# Interface Mutants of a Three-Digit-Free MinibinderPlease disregard the heading above, which was a slip; the document starts here.

# Side-chain swaps in a 92-residue minibinder against an NlpC/P60 domain-containing protein

The target is an NlpC/P60 domain-containing protein from Rhodospirillales.

Target sequence: MPDDQSPAATTSDRIAVAAAKLWQTKQAATYATPPVSDQAFDCSYFVWLAIKTVNPLFVRESSDEIAKDRLQFQSVTGAPQAGDIVYFPAGPVPYEVQKGVKRSFPAHVAIMLSASQFVGMQSGGVGKVNVPDRWWWSRKKQFLRYIGSAQ

Starting minibinder sequence: QVRFEDFNGPFPREDILDAVDKYERQLRRARAAGANPDSNREQFILESASSIVDRLGDPEQFYLVYLVLELAIDAIARGEDPDEVKRRVREA

Predicted structure:
Amino acid sequence: MPDDQSPAATTSDRIAVAAAKLWQTKQAATYATPPVSDQAFDCSYFVWLAIKTVNPLFVRESSDEIAKDRLQFQSVTGAPQAGDIVYFPAGPVPYEVQKGVKRSFPAHVAIMLSASQFVGMQSGGVGKVNVPDRWWWSRKKQFLRYIGSAQ
Amino acid sequence: QVRFEDFNGPFPREDILDAVDKYERQLRRARAAGANPDSNREQFILESASSIVDRLGDPEQFYLVYLVLELAIDAIARGEDPDEVKRRVREA
């Protein structure tokens, strides 16, 4: 029985394509929280824009809400794949800003383009990060896979 | 109070200047979009300083890089001439 048709793009593949397109088309956008438009937005808004391409009814969630949403996301325990969400929980800065003064990084989310590359809206604008970047890859992180509705 | 002229050693001027240029672009874009330009200023300084020292493998310079960035970015946020601020960083 010939069953040798190429599989359709997975939902994760479609999310990755959307994220790569957002990286290309939103280079002039700026970071803003709360978001005010498709040209001034934050990290979780970027994820929302990407997931909307596979589920137009996906309701916007914060970084922490995405990390807790086990109805629409499942934890990835192995290597991440294209379209997975990388979640960086809020946490302490590993350096002192001044003697005796500590700061925290806020929670952050972005979208994996491969096992070793992600894109998202960062404090300096829409950006792409590769594995050699020790700053990002040294942060505590979880990977999440979208398992919600897809159209 | 610490001033640019108080710095007398080597520090990563070009990496700092690149971050200042990026901040200037983000500030202009935020204002044009009607967004609050201060919504991530401290986060930008902190992440830029962390990224710079990690890229250079020189974490002991974090405080210095953070301080120079803070001085430069706060000056630009207050409305000082970005070109003059960047010249002072370059020449410090």

Every structure and effect described here is what a structure prediction model expects, not a measurement, and may not reflect real binding.

## Helices 1 and 2 around T30 and S123

The first mutant combined three swaps in the binder, Q26F, S39V and L46V. In the starting design, Q26 on helix 1 hydrogen-bonded to the target's T30 through both its backbone and its side chain, and also touched G124. On helix 2, S39 lay against T33, and L46 sat among V93, R103 and F105. The modelled interface deteriorated sharply. The model could not place the mutant with confidence, so no new contacts can be read. Phenylalanine cannot replace the side-chain hydrogen bond of Q26, which may have contributed, but the three swaps were not separated.

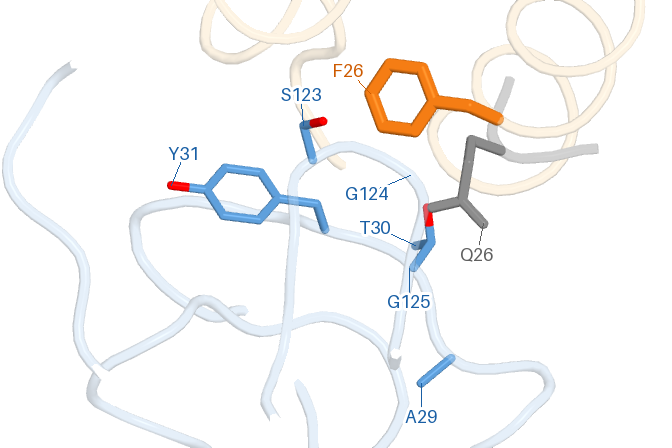
Close-up of Q26F, with the old side chain in gray, the new one in orange and target residues A29, T30, Y31, S123, G124 and G125 in blue. Each close-up shows one of several predicted models, with close polar atoms joined by dashes; the text goes by what most predictions agree on, which may be fewer bonds.

The next mutant carried a single swap, F44L. F44, on helix 2 of the binder, rested on the target's S123 and G124. The modelled interaction got weaker, and the starting design stayed the current lead. L44 still touched S123 but no longer G124, and the binder's S39 lost its contact with T33. Leucine is smaller than phenylalanine and lacks its flat ring, which probably left this patch less well covered.

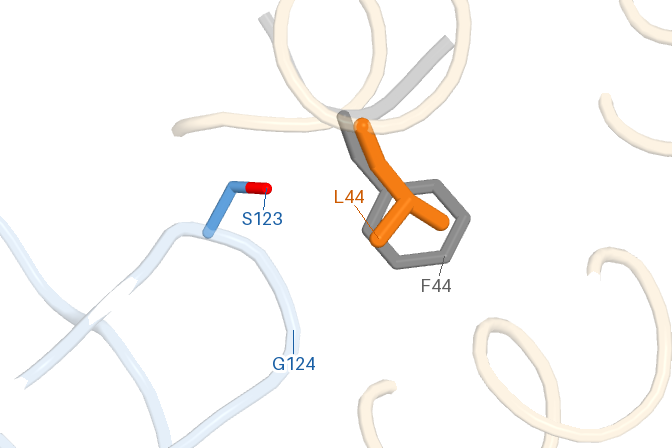
Close-up of F44L, with target residues S123 and G124.

K86R tested helix 4, where K86 had no lasting contact with the target. The modelled interface was essentially unchanged, and the swap was not carried forward. R86 found no target partner either. Since both side chains are positively charged and sit away from the interface, little difference would be expected.

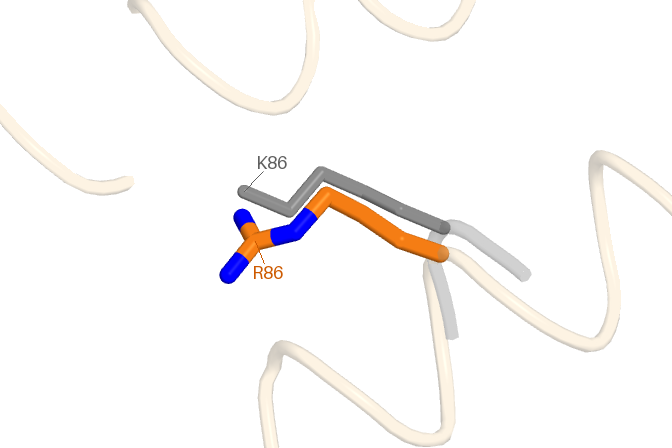
Close-up of K86R; no target residue is close enough to be drawn.

A30D returned to helix 1, where the small A30 only just reached the target's T30. The swap was predicted to destabilize the complex severely. No confident placement emerged, so the contacts of D30 are unknown. A likely reason is that a larger, negatively charged side chain fits poorly where a methyl group had sat close to T30.

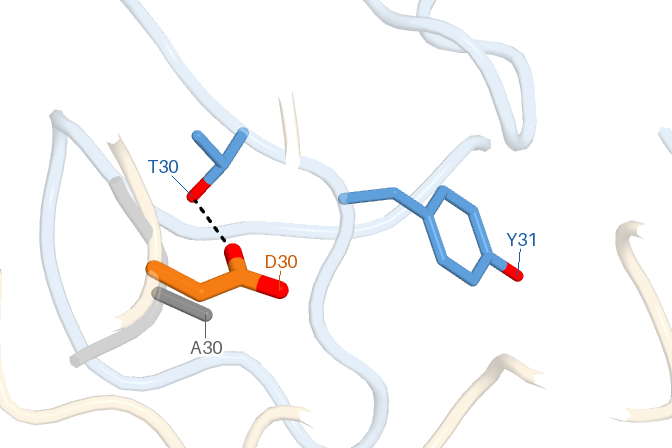
Close-up of A30D, with target residues T30 and Y31.

The following mutant joined A30S with S51V and G57A. Besides A30 near T30, it altered S51 on helix 2, which touched the target's W135, and G57, a loop residue grazing R134. Overall, the modelled interface neither improved nor deteriorated noticeably, and the lead was kept. S30 hydrogen-bonded to T30, while V51 and A57 had no lasting target contact and the binder's F62 lost its contact with E96. The new polar contact may have been offset by these losses, though the trio cannot show this.

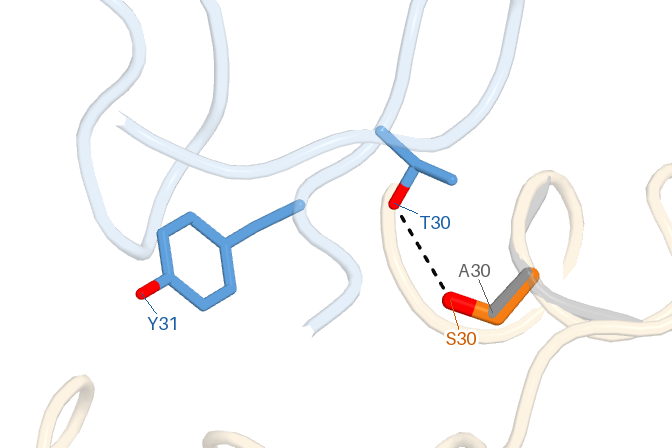
Close-up of A30S, with target residues T30 and Y31.

## The W135 end of helix 2, and helix 3

D54H changed a binder residue with many polar contacts. The side chain of D54 hydrogen-bonded to the target's Y95 and to the backbone of W135, its own backbone bonded to R134, and it lay against R134 and W135. The modelled interface improved, and the mutant became the current lead. H54 kept its contacts with R134 and W135 but none of the listed hydrogen bonds. Elsewhere, E47 gained W136 and F62 lost E96. The contact list does not explain the gain; one possibility is that an aromatic ring suits the neighbouring tryptophan better than a charged carboxylate.

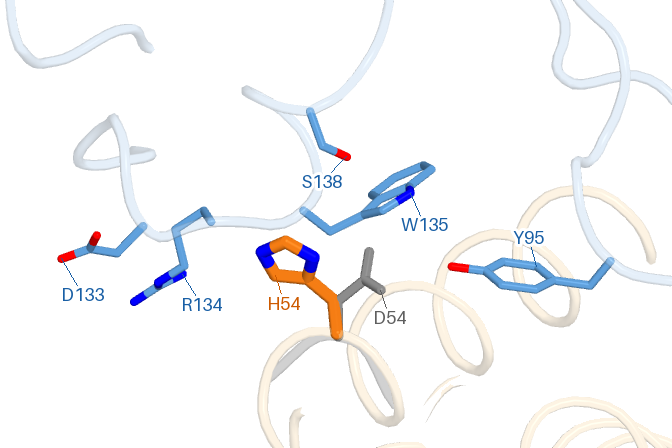
Close-up of D54H, with target residues Y95, D133, R134, W135 and S138.

From this lead, a mutant combined V2L, Y63Q and I76L. Y63, on helix 3, brushed against the target's E96 and V97, while V2 and I76 had no lasting contact. The modelled interaction stayed at about the same strength, so H54 went forward without these swaps. Q63 hydrogen-bonded through its side chain to the backbone of E96 and touched V97; L2 and L76 remained without target contacts. The binder's S51 and F62 also regained W135 and E96. Glutamine's polar amide suits an exposed backbone, but here that brought no visible overall gain.

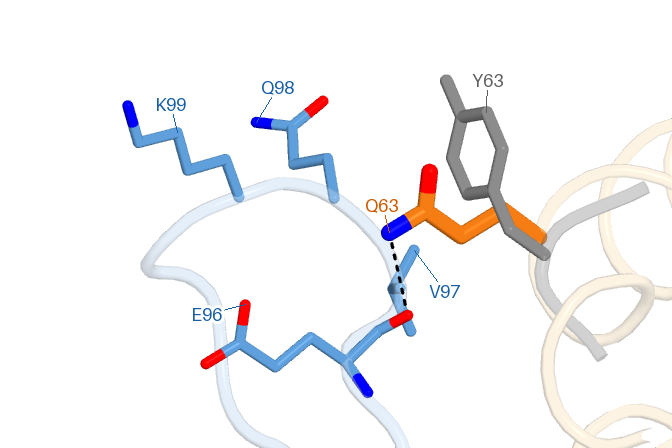
Close-up of Y63Q, with target residues E96, V97, Q98 and K99.

## Polar anchors and the R103 pocket

Q26N, R29K and E47Q were then tried together. Q26 still held T30 twice over and touched G124. R29 hydrogen-bonded through its side chain to the backbone of the target's Q27 and lay against A28 and T30. E47 bonded to S123 and touched F105, W135 and W136. The modelled interface deteriorated greatly. N26 switched its hydrogen bond to the backbone of G124 and lost T30; K29 kept A28 and T30 but not the bond to Q27; Q47 kept S123 and both tryptophans but not F105. Asparagine is shorter than glutamine, which may explain the loss of T30, although the damage cannot be assigned to one swap.

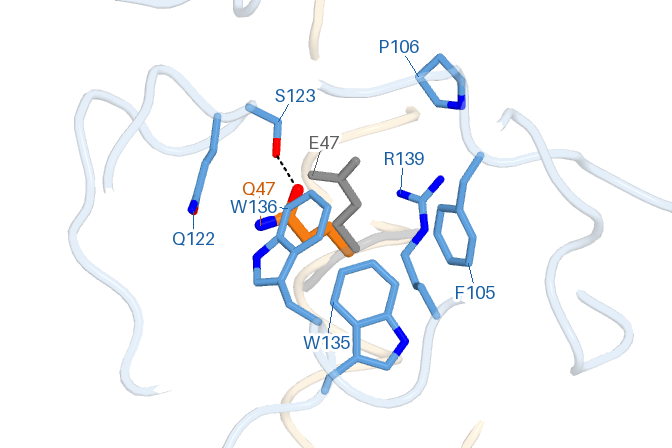
Close-up of E47Q, with target residues F105, P106, Q122, S123, W135, W136 and R139.

Another mutant of the current lead held S39H, L46Y and F62S. S39 now hydrogen-bonded to the backbone of the target's T33, L46 touched R103, and F62 lay among V93, Y95 and V97. The combination was predicted to destabilize the complex. H39 kept its bond to T33, and Y46 gained a hydrogen bond to R103 and contacts with V93 and F105. E42 and Y66 also gained contacts, with R103 and Y95. S62, however, reached only Y95. Losing a large greasy ring beside V93 and V97 may have outweighed the gains, though the swaps came together.

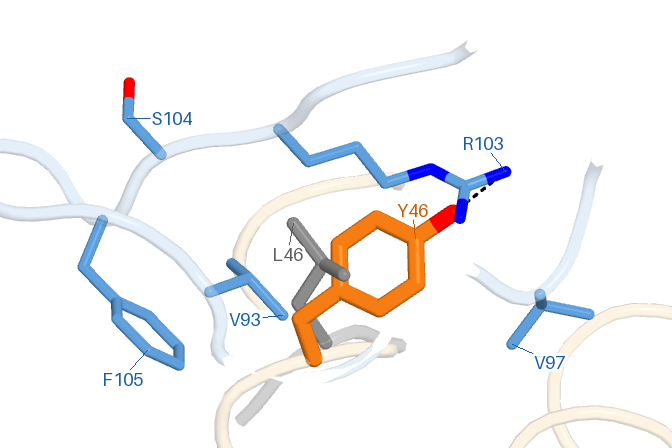
Close-up of L46Y, with target residues V93, V97, R103, S104 and F105.

## Position 54 again, and the outer face of helix 3

H54S altered the swap carried in the lead, where H54 rested on the target's R134 and W135. On its own, it made the modelled interaction weaker, and H54 was retained. S54 hydrogen-bonded to the backbone of W135 and still touched that residue, but lost R134. The small serine offers less surface than histidine, and the added hydrogen bond apparently did not compensate.

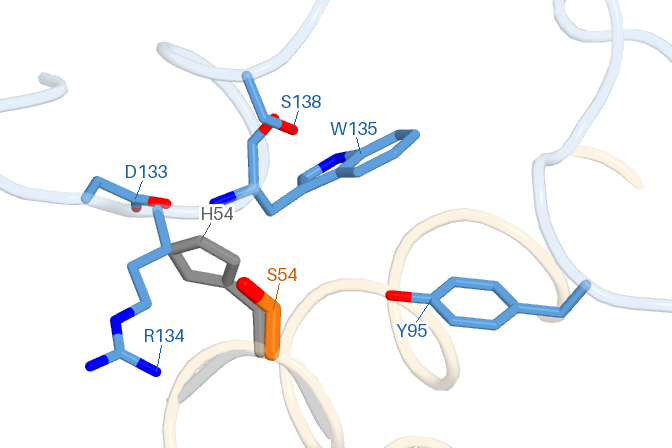
Close-up of H54S, with target residues Y95, D133, R134, W135 and S138.

Q61L changed a helix 3 residue that had no lasting target contact. There was no appreciable change in the modelled interface, and the lead stood. L61 made no target contact, although H54 gained a hydrogen bond to the backbone of D133. With position 61 pointing at no target residue, the similar result is unsurprising.

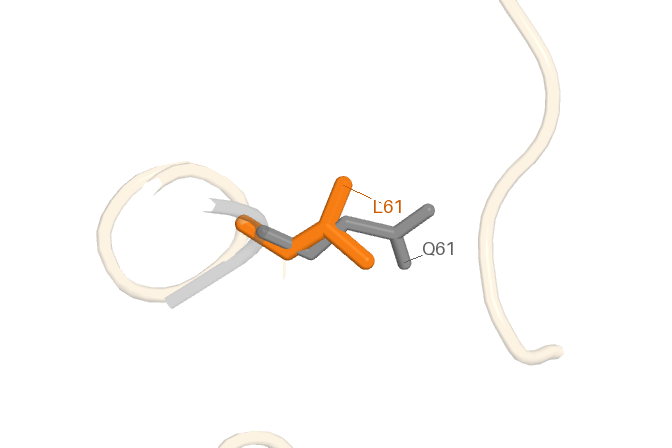
Close-up of Q61L; no target residue is close enough to be drawn.

## The T30 loop and the acidic residues of helix 2

Q26N appeared again, this time with A35P and H54D. Q26 held T30 and G124, A35 in a binder loop came near the target's A32, V36 and A40, and H54 lay on R134 and W135. The trio was predicted to destabilize the complex strongly. Its placement was too uncertain to give new contacts. Asparagine's shorter reach is again a plausible contributor at position 26, but A35P and H54D were changed at the same time.

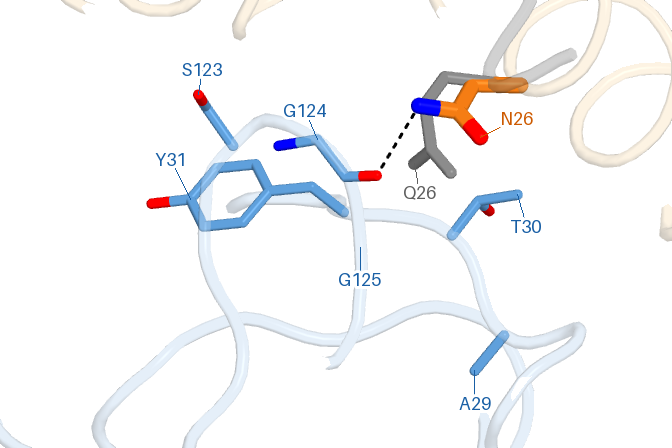
Close-up of Q26N, with target residues A29, T30, Y31, S123, G124 and G125.

The next mutant combined A30E, E42D and E47D. A30 sat near the target's T30, E42 formed a salt bridge with R103, and E47 paired a hydrogen bond to S123 with contacts to F105, W135 and W136. The modelled interface deteriorated by a wide margin, again without a reliable placement. Aspartate keeps the negative charge but is shorter than glutamate, so the reach to R103 and S123 may have suffered; the added charge at position 30 is an equally open explanation.

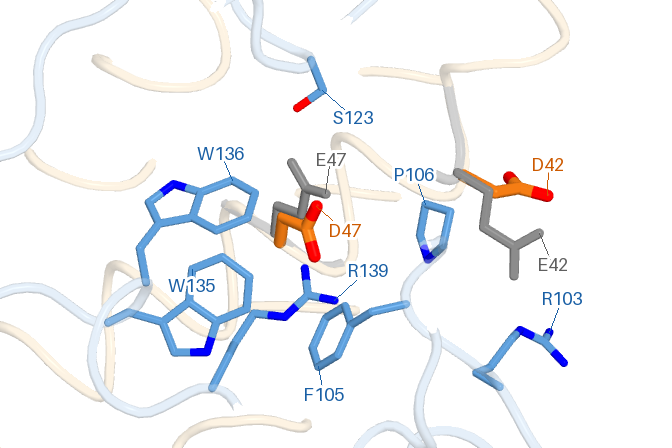
Close-up of E47D and E42D, laid onto the earlier design's pose, with target residues R103, F105, P106, S123, W135, W136 and R139.

## The middle of helix 2

S50M enlarged a small helix 2 residue that touched the target's Y95 and W135. The modelled interaction was neither clearly stronger nor weaker, and S50 stayed in the lead. M50 kept both contacts and added P94 and F105, while H54 gained a hydrogen bond to the backbone of D133. The extra greasy contacts fit this aromatic surroundings, yet the contacts do not show why they brought no benefit.

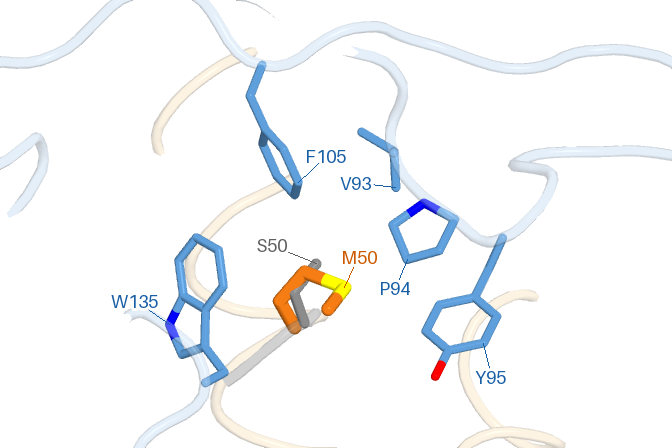
Close-up of S50M, with target residues V93, P94, Y95, F105 and W135.

S39F, Q43M and L46W introduced three larger side chains together. S39 hydrogen-bonded to the backbone of the target's T33, Q43 lay against P106 and S123, and L46 touched R103. The modelled interaction became much weaker. F39 kept contact with T33 but lost the hydrogen bond, and M43 added Y31. W46 reached V93, P94, F105 and W135 but left R103. Meanwhile, R29 lost its bond to the backbone of Q27 and H54 lost W135. The bulk may have disturbed neighbouring contacts, though which swap was responsible is unknown.

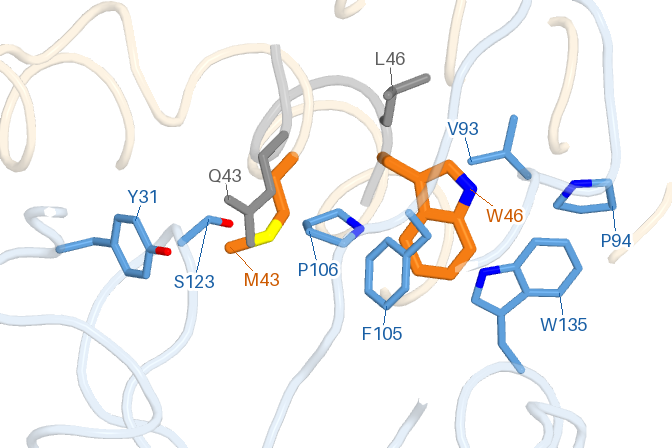
Close-up of L46W and Q43M, with target residues Y31, V93, P94, F105, P106, S123 and W135.

Q26L, A30I and S50E followed as another trio. Q26 held T30 and G124, A30 approached T30, and S50 touched Y95 and W135. The modelled interface deteriorated markedly, and no dependable contacts could be read for the new residues. Leucine cannot make the side-chain hydrogen bond that glutamine gave to T30, but the bulk at position 30 and the charge at position 50 may also have mattered.

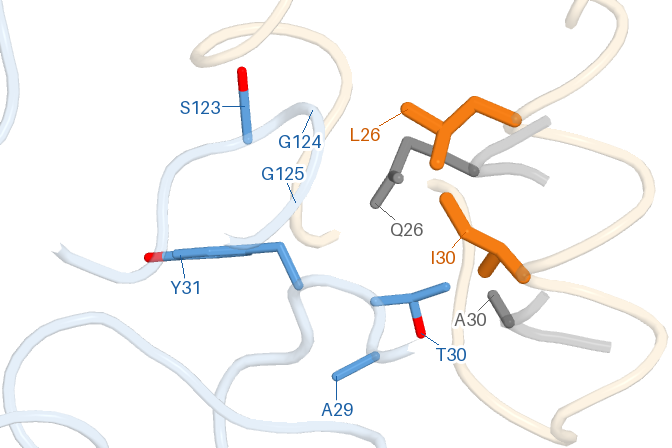
Close-up of Q26L and A30I, with target residues A29, T30, Y31, S123, G124 and G125.

## Y31 and the E96 to Q98 stretch

N40G, Y63Q and L67A were combined in the next mutant. N40, on helix 2, touched the target's Y31 and hydrogen-bonded through its side chain to the backbone of S123. Y63 brushed E96 and V97, and L67 on helix 3 had no lasting contact. Together they were predicted to stabilize the complex, and all three joined H54 in the current lead. G40 only grazed Y31 and S123, but Q43 gained a hydrogen bond to Y31. Q63 bonded to the backbone of E96 and touched V97 and Q98, F62 regained E96, and A67 stayed clear of the target. Removing the N40 side chain may have given Q43 access to Y31, but the gain belongs to the trio.

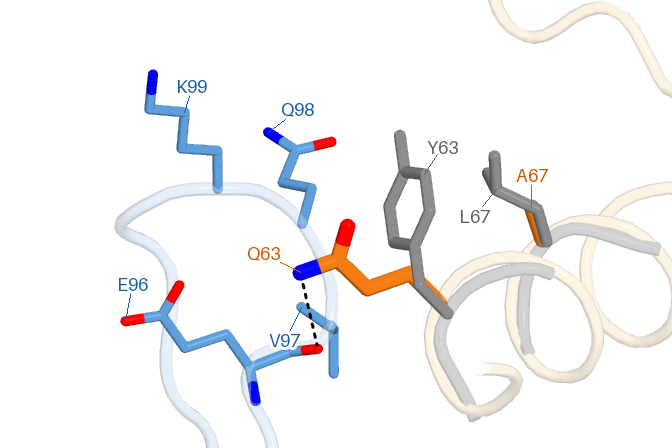
Close-up of Y63Q and L67A, with target residues E96, V97, Q98 and K99.

This last mutant was the overall best. It carried D54H, N40G, Y63Q and L67A, and its modelled interface was far better than that of the starting design.

Final minibinder sequence: QVRFEDFNGPFPREDILDAVDKYERQLRRARAAGANPDSGREQFILESASSIVHRLGDPEQFQLVYAVLELAIDAIARGEDPDEVKRRVREA

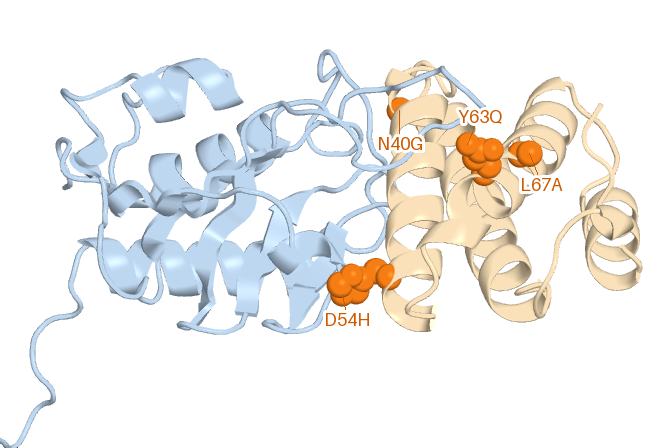
The whole final complex, with the target in pale blue, the binder in pale orange and the side chains that differ from the start as orange spheres.

## What this target wants from a binder

The predictions favor a binder that joins polar anchors to greasy and aromatic cover. On helix 1, they favor keeping glutamine at position 26, facing T30 and G124: every mutant that replaced it fared far worse, though always alongside other swaps. Position 30 favors a small side chain. Aspartate alone was severely harmful there, while serine was tolerated within a neutral trio.

On helix 2, F44 is the best-supported greasy contact, since leucine alone weakened the modelled interaction over S123 and G124. Histidine at position 54, beside R134 and W135, did better than either aspartate or serine in single swaps. Glutamates at 42 and 47 suit R103 and S123, but the case for their exact length rests on combined swaps. Position 50 accepted methionine without gain. At 39 and 46, larger replacements appeared only in losing combinations, so caution is sensible rather than proven.

On helix 3, a large greasy residue at 62 seems suited to V93, Y95 and V97, and glutamine at 63 can hold the backbone of E96. Glutamine there was neutral in one trio and part of a gain in another, so its own value, like that of glycine at 40, remains open. Swaps at positions 61 and 86, away from the target, changed little.

The predictions therefore advise against adding charge beside T30, trimming F44 or H54, and judging a swap by its number of new contacts alone.